# Editing a minibinder against a Pseudomonas DUF3509 protein

The target is a DUF3509 domain-containing protein from Pseudomonas.

Target sequence: MDNPFKYLSDAFKDDFEVRFVIERMDGSLVLVLSDNERVKVRRALSGDQLGDPDRLEQIVQSIRFGLAIDSGDGLSGLDRLSAEGLHRAG

Starting binder sequence: PPNYPGFTIRAIIDIRRIRGRMHGVIDFRVARRGVVIREEVIVLMEDKRLEGVLRRMREAFEEVARLN

The two are predicted to dock like this:
Amino acid sequence: MDNPFKYLSDAFKDDFEVRFVIERMDGSLVLVLSDNERVKVRRALSGDQLGDPDRLEQIVQSIRFGLAIDSGDGLSGLDRLSAEGLHRAG
Amino acid sequence: PPNYPGFTIRAIIDIRRIRGRMHGVIDFRVARRGVVIREEVIVLMEDKRLEGVLRRMREAFEEVARLN
């Protein structure tokens, strides 16, 4: 993968502020997706994952699936945790 | 980094749209023993490959470490 920053940014830029945090020189980073200055996703990615387009695509789909679950779609097994979060919001 | 004990490095890369074009804005920070000693904002359009970013981070870090 020649430009993982562009790939990951293009995947999420329409809905999120996209940031990358690099604290190691081993090729790893943390992808951070924010909505109105609230962090919604924080995902650590290794240099091996960033260099492999198939793995990056799988990671993007995994993140999108997790975001859909948090928005209420298909929360059959996690309803108690979500209900507690809604009850304490405020 | 391993060659410079007591130093840490952090880069935060924001992707921003400025006048319809996407820009990479890098907030680059070096700390020594937990104290920030250098912070720069670098705007890049040209080299967005991970290797290029890491190379620039290493070069900037080594410059700061040499001077401090």
């Amino acid at each position: 993968m020649d430009n993982p920053f562009k790939y990951l940014s293009d995947a999420f830029k329409d809905d999120f502020e996209v940031r990358f945090v690099i604290e190691r020189m081993d090729g790893s980073l943390v992808l951070v997706l924010s909505d109105n200055e609230r962090v919604k996703v924080r995902r650590a990615l290794s240099g091996d994952q960033l260099g492999d387009p198939d793995r990056l695509e799988q990671i993007v789909q995994s993140i999108r699936f997790g975001l859909a679950i948090d928005s209420g779609d298909g929360l059959s097994g996690l309803d108690r945790l979500s209900a507690e979060g809604l009850h304490r919001a405020g | 980094p391993p060659n410079y004990p007591g130093f840490t490095i952090r880069a935060i890369i924001d992707i921003r749209r400025i006048r319809g074009r996407m820009h990479g804005v890098i907030d680059f920070r070096v700390a020594r023993r937990g104290v920030v000693i250098r912070e720069e904002v670098i705007v890049l359009m040209e080299d967005k490959r991970l290797e290029g970013v890491l190379r620039r981070m290493r070069e900037a870090f080594e410059e700061v470490a040499r001077l401090n």

All structures and binding outcomes here are computed rather than measured, so experiments could show something different.

## L50F

Each mutant is compared with the reference, the best design so far, which at first is the starting binder. Its helix residue Leu50 rests against target Phe5, Gly27 and Leu50. Claim: L50F makes a better predicted binder. Agree or disagree?

Result: Disagree; it is predicted to bind worse. Of those partners, Phe50 keeps only Phe5, although binder Leu54 gains contact with target Ile22. The rigid ring probably fits this patch less well than leucine.

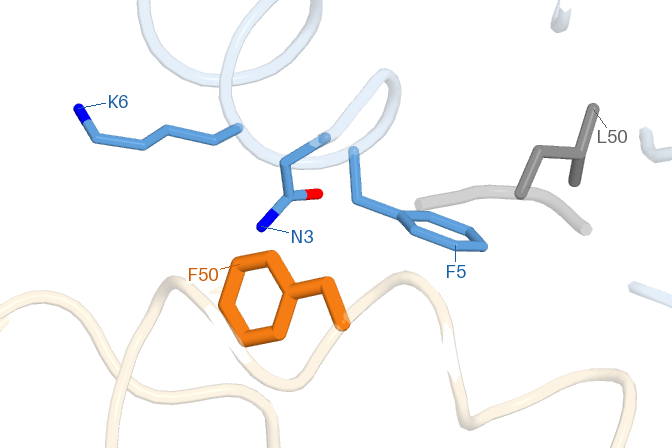
L50F, with the old binder laid onto the new pose, shows the old side chain in gray, the new in orange, and target Asn3, Phe5 and Lys6 in blue. Only one of the repeated predictions is pictured each time, with dashes for its possible hydrogen bonds; some don't hold up in repeat predictions, and the text doesn't count them.

## L54K

Binder Leu54, a helical turn further on, only grazes target Ile22, Arg24, Met25 and Gly27. Is L54K expected to keep, gain or lose binding?

Result: Likely to lose a great deal. The mutant cannot be placed reliably on the target. Lysine may bring an unwelcome charge into a largely nonpolar space near the target's positive Arg24.

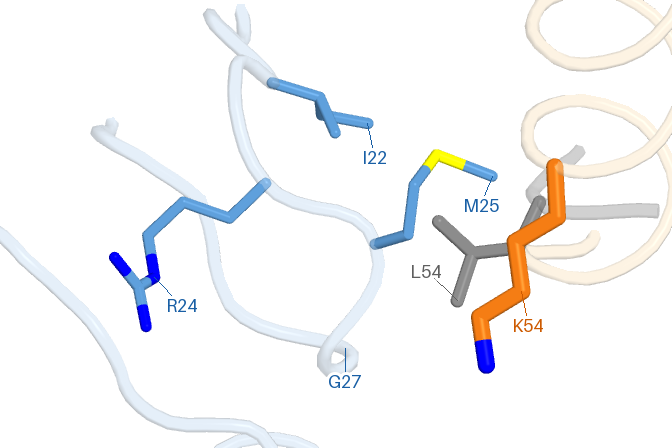
L54K is shown with target Ile22, Arg24, Met25 and Gly27.

## R10K

On the binder's first strand, Arg10 lies against target Val21 and Glu23 and forms a salt bridge with the latter. What is the predicted effect of R10K on binding?

Result: Negative. No dependable bound structure emerges. Lysine keeps the charge, so arginine's longer reach and broad hydrogen-bonding tip may be what matters.

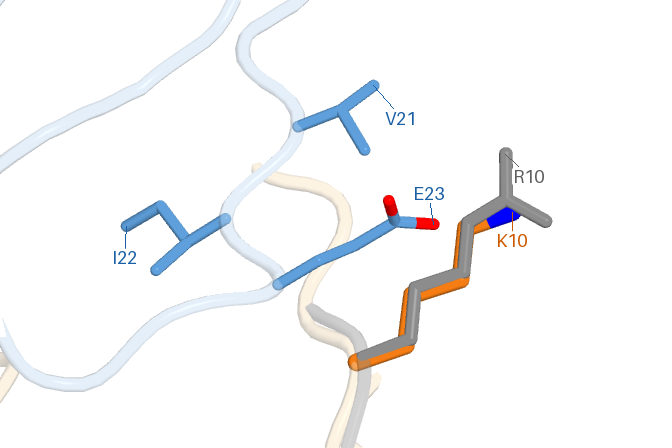
R10K appears beside target Val21, Ile22 and Glu23.

## F7Y

Phe7 sits in a binder loop and makes no lasting contact with the target. What is the predicted binding outcome of F7Y, which adds a hydroxyl to the ring?

Result: A reduction, so the starting binder remains the reference. The mutant's placement is uncertain, and the contacts offer no explanation.

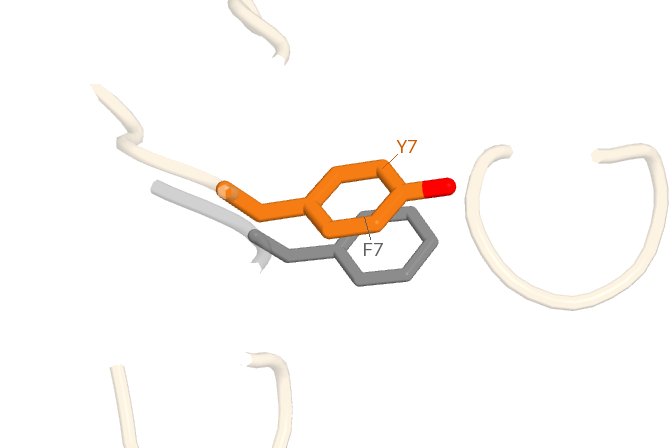
F7Y is shown with no target residue near enough to draw.

## K48L

Lys48, in a binder loop just before the helix, brushes target Asn3 and Phe5. Up, down or flat: predicted binding after K48L?

Result: Up, and K48L is carried forward in the new reference. Leu48 settles against target Phe5, whose nonpolar ring plausibly suits leucine better than a charged neighbor. Binder Val53 gains contact with target Ile22, and target Met25 exchanges binder Ile9 for Leu54 as a partner.

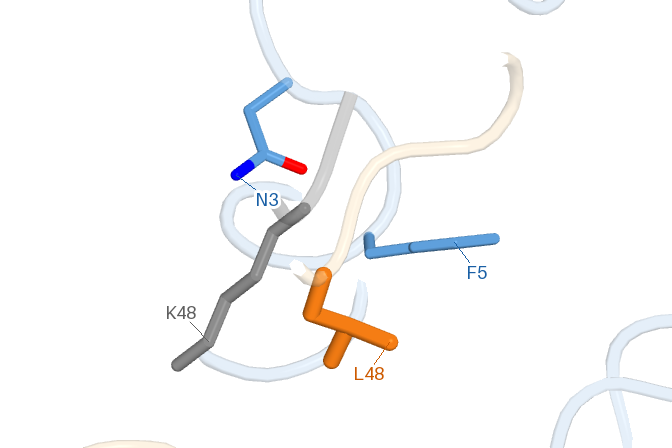
K48L is drawn with target Asn3 and Phe5.

## A11F

Binder Ala11, on the first strand, shares a backbone hydrogen bond with target Ile22. Claim: A11F is predicted to bind better than the reference. Agree or disagree?

Result: Disagree; predicted binding is far worse, with no trustworthy bound arrangement. Backbone pairing needs the strands to lie close, and a bulky ring in place of a methyl group may hold them apart.

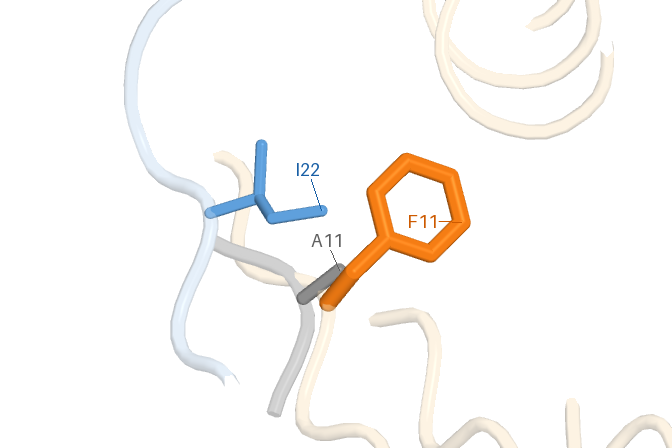
A11F is shown next to target Ile22.

## R58Q

In the reference, Arg58 on the binder helix makes only glancing contact with target Met25. Would you expect R58Q to keep, gain or lose binding?

Result: Likely to keep it, and the reference retains Arg58. Gln58 sits more fully against target Met25 without a clear benefit, suggesting that a positive charge is not essential here.

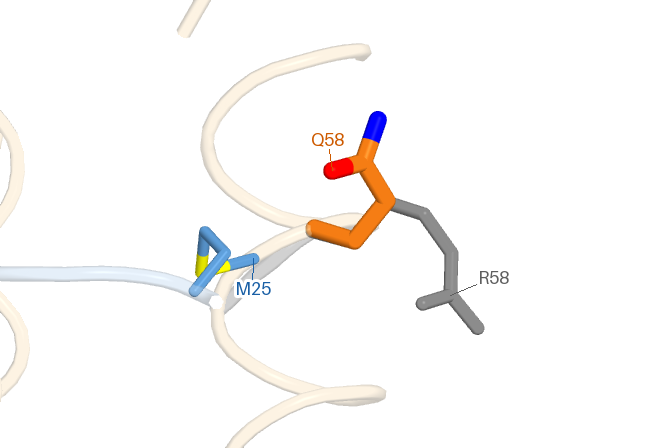
R58Q appears with target Met25.

## F7Y alongside Leu48

With Leu48 in the reference, binder Phe7 still has no persistent target partner. What is the predicted effect of F7Y now?

Result: Neutral, and Phe7 stays. Tyr7 also lacks a steady partner, while binder Arg49 loses a hydrogen bond to the backbone of target Asp2. The hydroxyl's cost seems to depend on the rest of the binder, but it helps in neither setting.

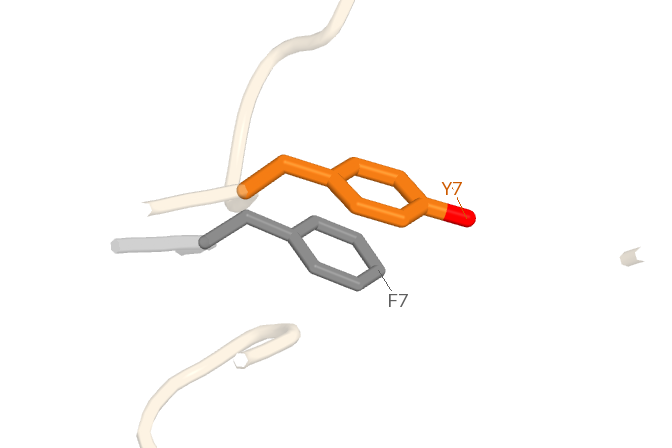
F7Y is pictured with no target residue within drawing range.

## I13E

Ile13, on the binder's first strand, nestles against target Phe5, Phe20 and Ile22, and its backbone hydrogen-bonds to that of Phe20. What is the modelled binding outcome of I13E?

Result: A large reduction, with no reliable complex. Burying a carboxylate among these hydrophobic side chains would probably strip it of water without supplying a compensating partner.

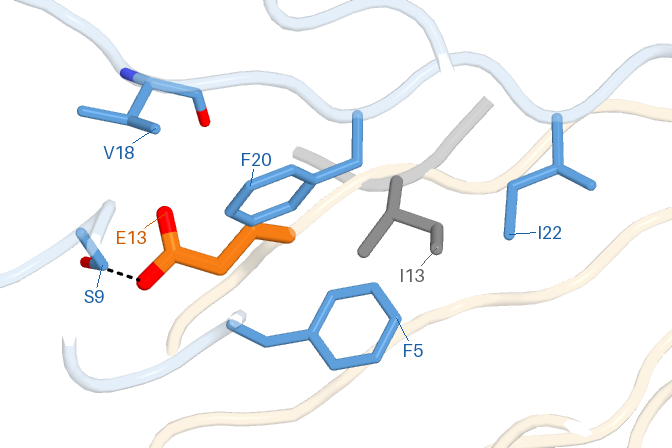
I13E is shown among target Phe5, Ser9, Val18, Phe20 and Ile22.

## F61I

Phe61, on the binder helix, touches target Met25 in the starting design but has no consistent target contact in the reference. Does predicted binding go up, go down or stay flat after F61I?

Result: Up by a large margin, and F61I joins K48L in the reference. Ile61 has no consistent target contact either, and binder Ile13 loses touch with target Ile22, so the contacts do not explain the gain. The smaller side chain might let the helix sit better against the binder's own strands.

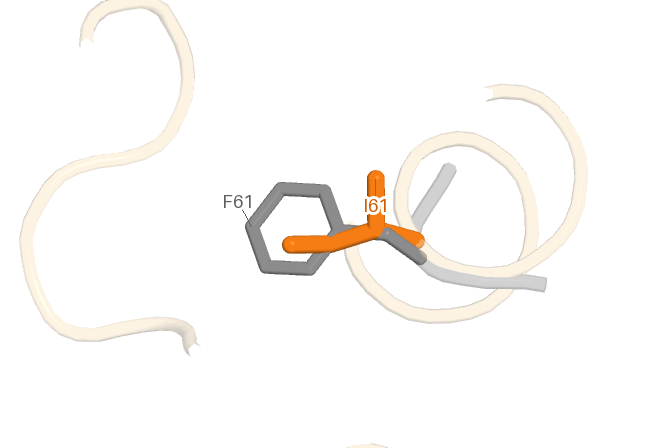
F61I is shown without target residues, none being close enough.

## L50F alongside Leu48 and Ile61

Binder Leu50 now rests on target Phe5 and Gly27. Claim: in this setting, L50F improves predicted binding. Agree or disagree?

Result: Disagree; it is predicted to bind far worse. Phe50 keeps both partners and also reaches target Ile22, Ser28 and Leu29. Binder Ile12 and Ile13 pick up target Arg19 and Ile22, respectively, while binder Asp14 leaves target Arg19 and binder Arg17 moves away from target Lys13. The ring may shift the binder out of its preferred fit, so touching more of the target need not help.

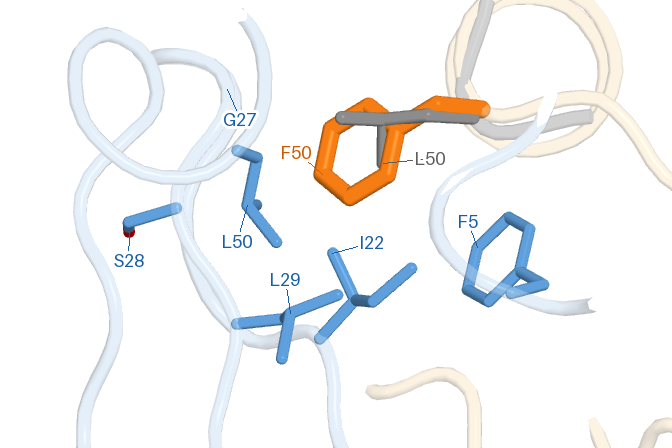
L50F is drawn with target Phe5, Ile22, Gly27, Ser28, Leu29 and Leu50.

## L48Y

Binder Leu48 leans on target Phe5 and makes a backbone hydrogen bond to target Asn3. Should L48Y be expected to keep, gain or lose binding?

Result: Likely to lose it by a wide margin, even though Tyr48 preserves both interactions. Binder Val53 moves from target Ile22 to Phe5, and binder Arg17 loses a salt bridge with target Asp10. Accommodating the larger ring may disturb the interface well beyond this loop.

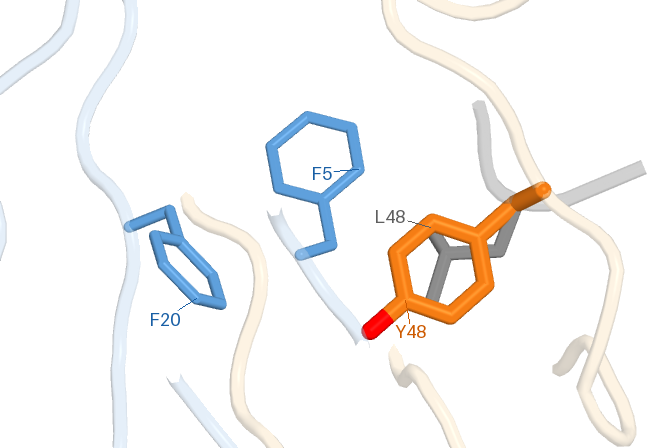
L48Y appears beside target Phe5 and Phe20.

## R17P

Arg17, on the binder's first strand, forms a salt bridge with target Asp10 and a hydrogen bond with target Ser9. It also lies against target Lys13, with the like charges of that residue and target Lys6 nearby. How does R17P affect predicted binding?

Result: Negatively, and strongly so. Pro17 holds no stable target contact. Proline cannot replace those polar interactions, and its constrained backbone may also distort the strand.

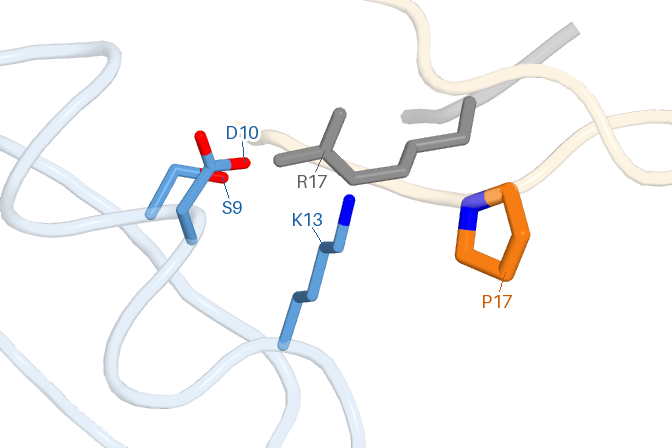
R17P is shown with target Ser9, Asp10 and Lys13.

## I13W

Binder Ile13 now contacts target Phe5 and Phe20 and keeps its backbone bond to Phe20. What is the predicted binding outcome of I13W, which offers a larger hydrophobic group?

Result: A large reduction, and the bound position is uncertain. Tryptophan is probably too bulky. Together with I13E, this suggests that the site selects for both nonpolar character and modest size.

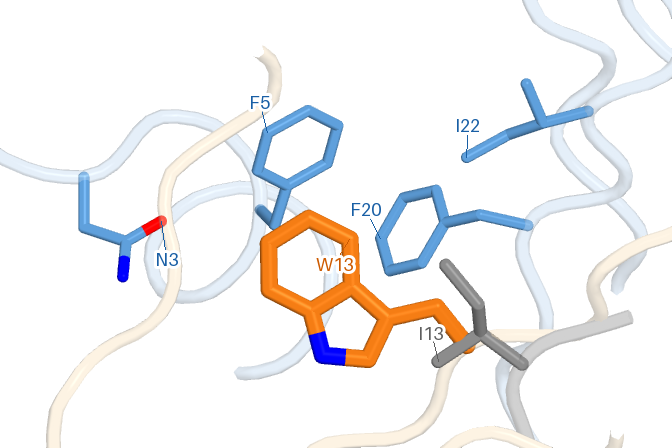
I13W is pictured with target Asn3, Phe5, Phe20 and Ile22.

## R17K

Binder Arg17 still engages target Ser9, Asp10 and Lys13, and R17K preserves its positive charge. Up, down or flat for predicted binding?

Result: Far down. Like proline, Lys17 makes no lasting target contact, so charge alone seems insufficient. Arginine's guanidinium group may bridge target Ser9 and Asp10 in a way that lysine's amine cannot.

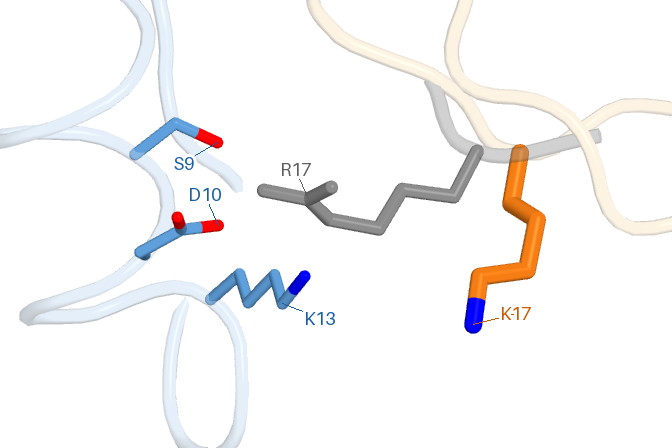
R17K is drawn beside target Ser9, Asp10 and Lys13.

## D14Y

Asp14, on the binder's first strand, lies against target Arg19. Claim: D14Y is a better predicted binder than the reference. Agree or disagree?

Result: Disagree; modelled binding is far worse. Tyr14 only skims target Val18 and Arg19. Binder Ile15 loses its backbone bond to target Val18 and its packing with Val18 and Phe20, meeting target Phe5 instead, while binder Ile13 regains target Ile22. The ring appears to pry open this end of the strand pairing.

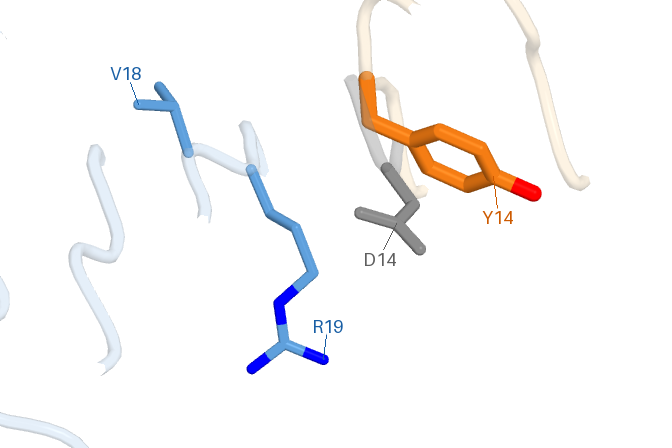
D14Y is shown with target Val18 and Arg19.

## D14T

D14T replaces the same binder aspartate, next to target Arg19, with a small neutral residue that generally suits strands. Is it expected to keep, gain or lose binding?

Result: Likely to lose binding, though less than with tyrosine. Thr14 touches target Glu17 and Arg19. Both replacements remove a negative charge beside the target's arginine, which may explain why aspartate fares better.

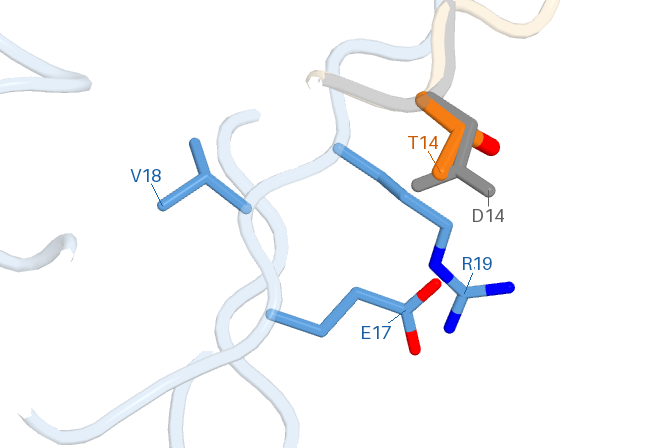
D14T appears with target Glu17, Val18 and Arg19.

## E40R

Glu40, on the binder's third strand, has no regular contact with the target. What is the predicted effect on binding of reversing its charge with E40R?

Result: Positive, and strongly so; E40R enters the reference. Arg40 has no regular target contact either, but binder Tyr4 now meets target Met25, and binder Ile9 meets target Glu23 and Arg24. Binder Arg17 gives up its salt bridge to target Asp10 and its packing against Lys13, and binder Met22 leaves target Lys6. The benefit is presumably indirect, perhaps through altered charge balance or seating of the binder.

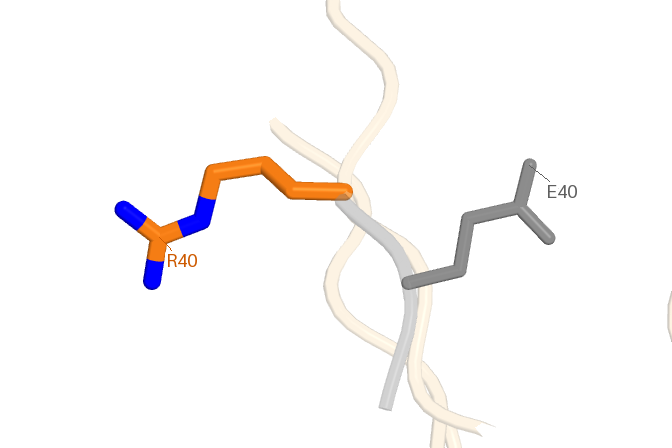
E40R is shown with the old binder laid onto the new pose and no target residue close enough to draw.

## I15W

Ile15, on the binder's first strand, fits against target Ser9, Val18 and Phe20 and shares a backbone hydrogen bond with Val18. Up, down or flat: predicted binding after I15W?

Result: Sharply down, so the reference stands. Trp15 keeps the backbone bond and the Ser9 contact, adding a hydrogen bond to Ser9, but no longer packs against Val18 or Phe20. Binder Arg10, Leu48 and Val53 gain contacts with target Val21, Asn3 and Ile22, respectively, while binder Tyr4 and Ile9 lose those that came with E40R. The indole probably cannot fit where isoleucine does, and shifts the binder.

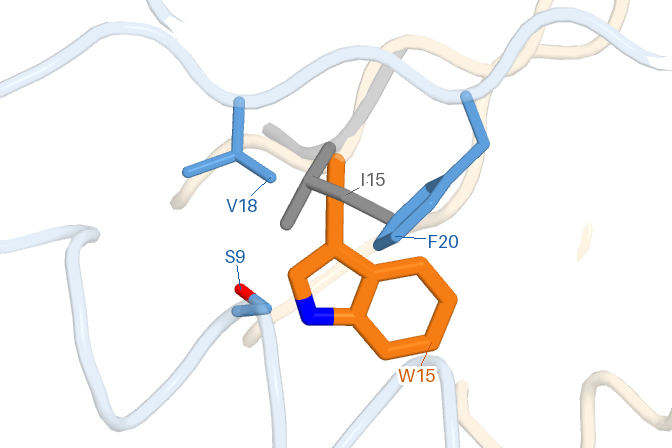
I15W is drawn with target Ser9, Val18 and Phe20.

## K48L/F61I/E40R

The best design overall carries K48L/F61I/E40R. It is predicted to bind far better than the starting binder, and its interface is modelled with confidence.

Final binder sequence: PPNYPGFTIRAIIDIRRIRGRMHGVIDFRVARRGVVIRERVIVLMEDLRLEGVLRRMREAIEEVARLN

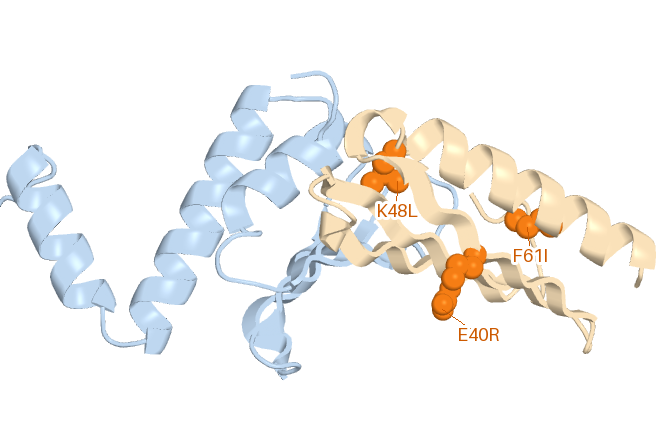
The whole final complex shows the target in pale blue and the binder in pale orange, with side chains that differ from the start as orange spheres.

## What this target wants from a binder

The predictions favor a binder strand whose positions 11, 13 and 15 pair backbone to backbone with target Ile22, Phe20 and Val18. They prefer a small alanine at 11 and isoleucines at 13 and 15, against the hydrophobic surface around target Phe20. Along the same strand, they favor Arg10 opposite target Glu23 and Asp14 beside target Arg19. Arginine is also preferred at binder position 17, although its salt bridge is absent from the final model.

Around target Phe5, the predictions favor leucines at binder positions 48 and 50, with binder Met45 also touching the ring. Target Met25 is surrounded in the final model by binder Tyr4, Ile9, Leu54, Met57, Arg58 and Ile61; of these, position 58 tolerates glutamine. The binder's Ile61 and Arg40 are both strongly favored, though direct contacts explain neither gain.

On the binder, the predictions argue against aromatic replacements at 11, 13, 14, 15, 48 and 50, glutamate at 13, lysine at 54, proline at 17, and lysine as a stand-in for arginine at 10 or 17. They favor compact nonpolar side chains on the target's hydrophobic patches, with the strand pairing left intact.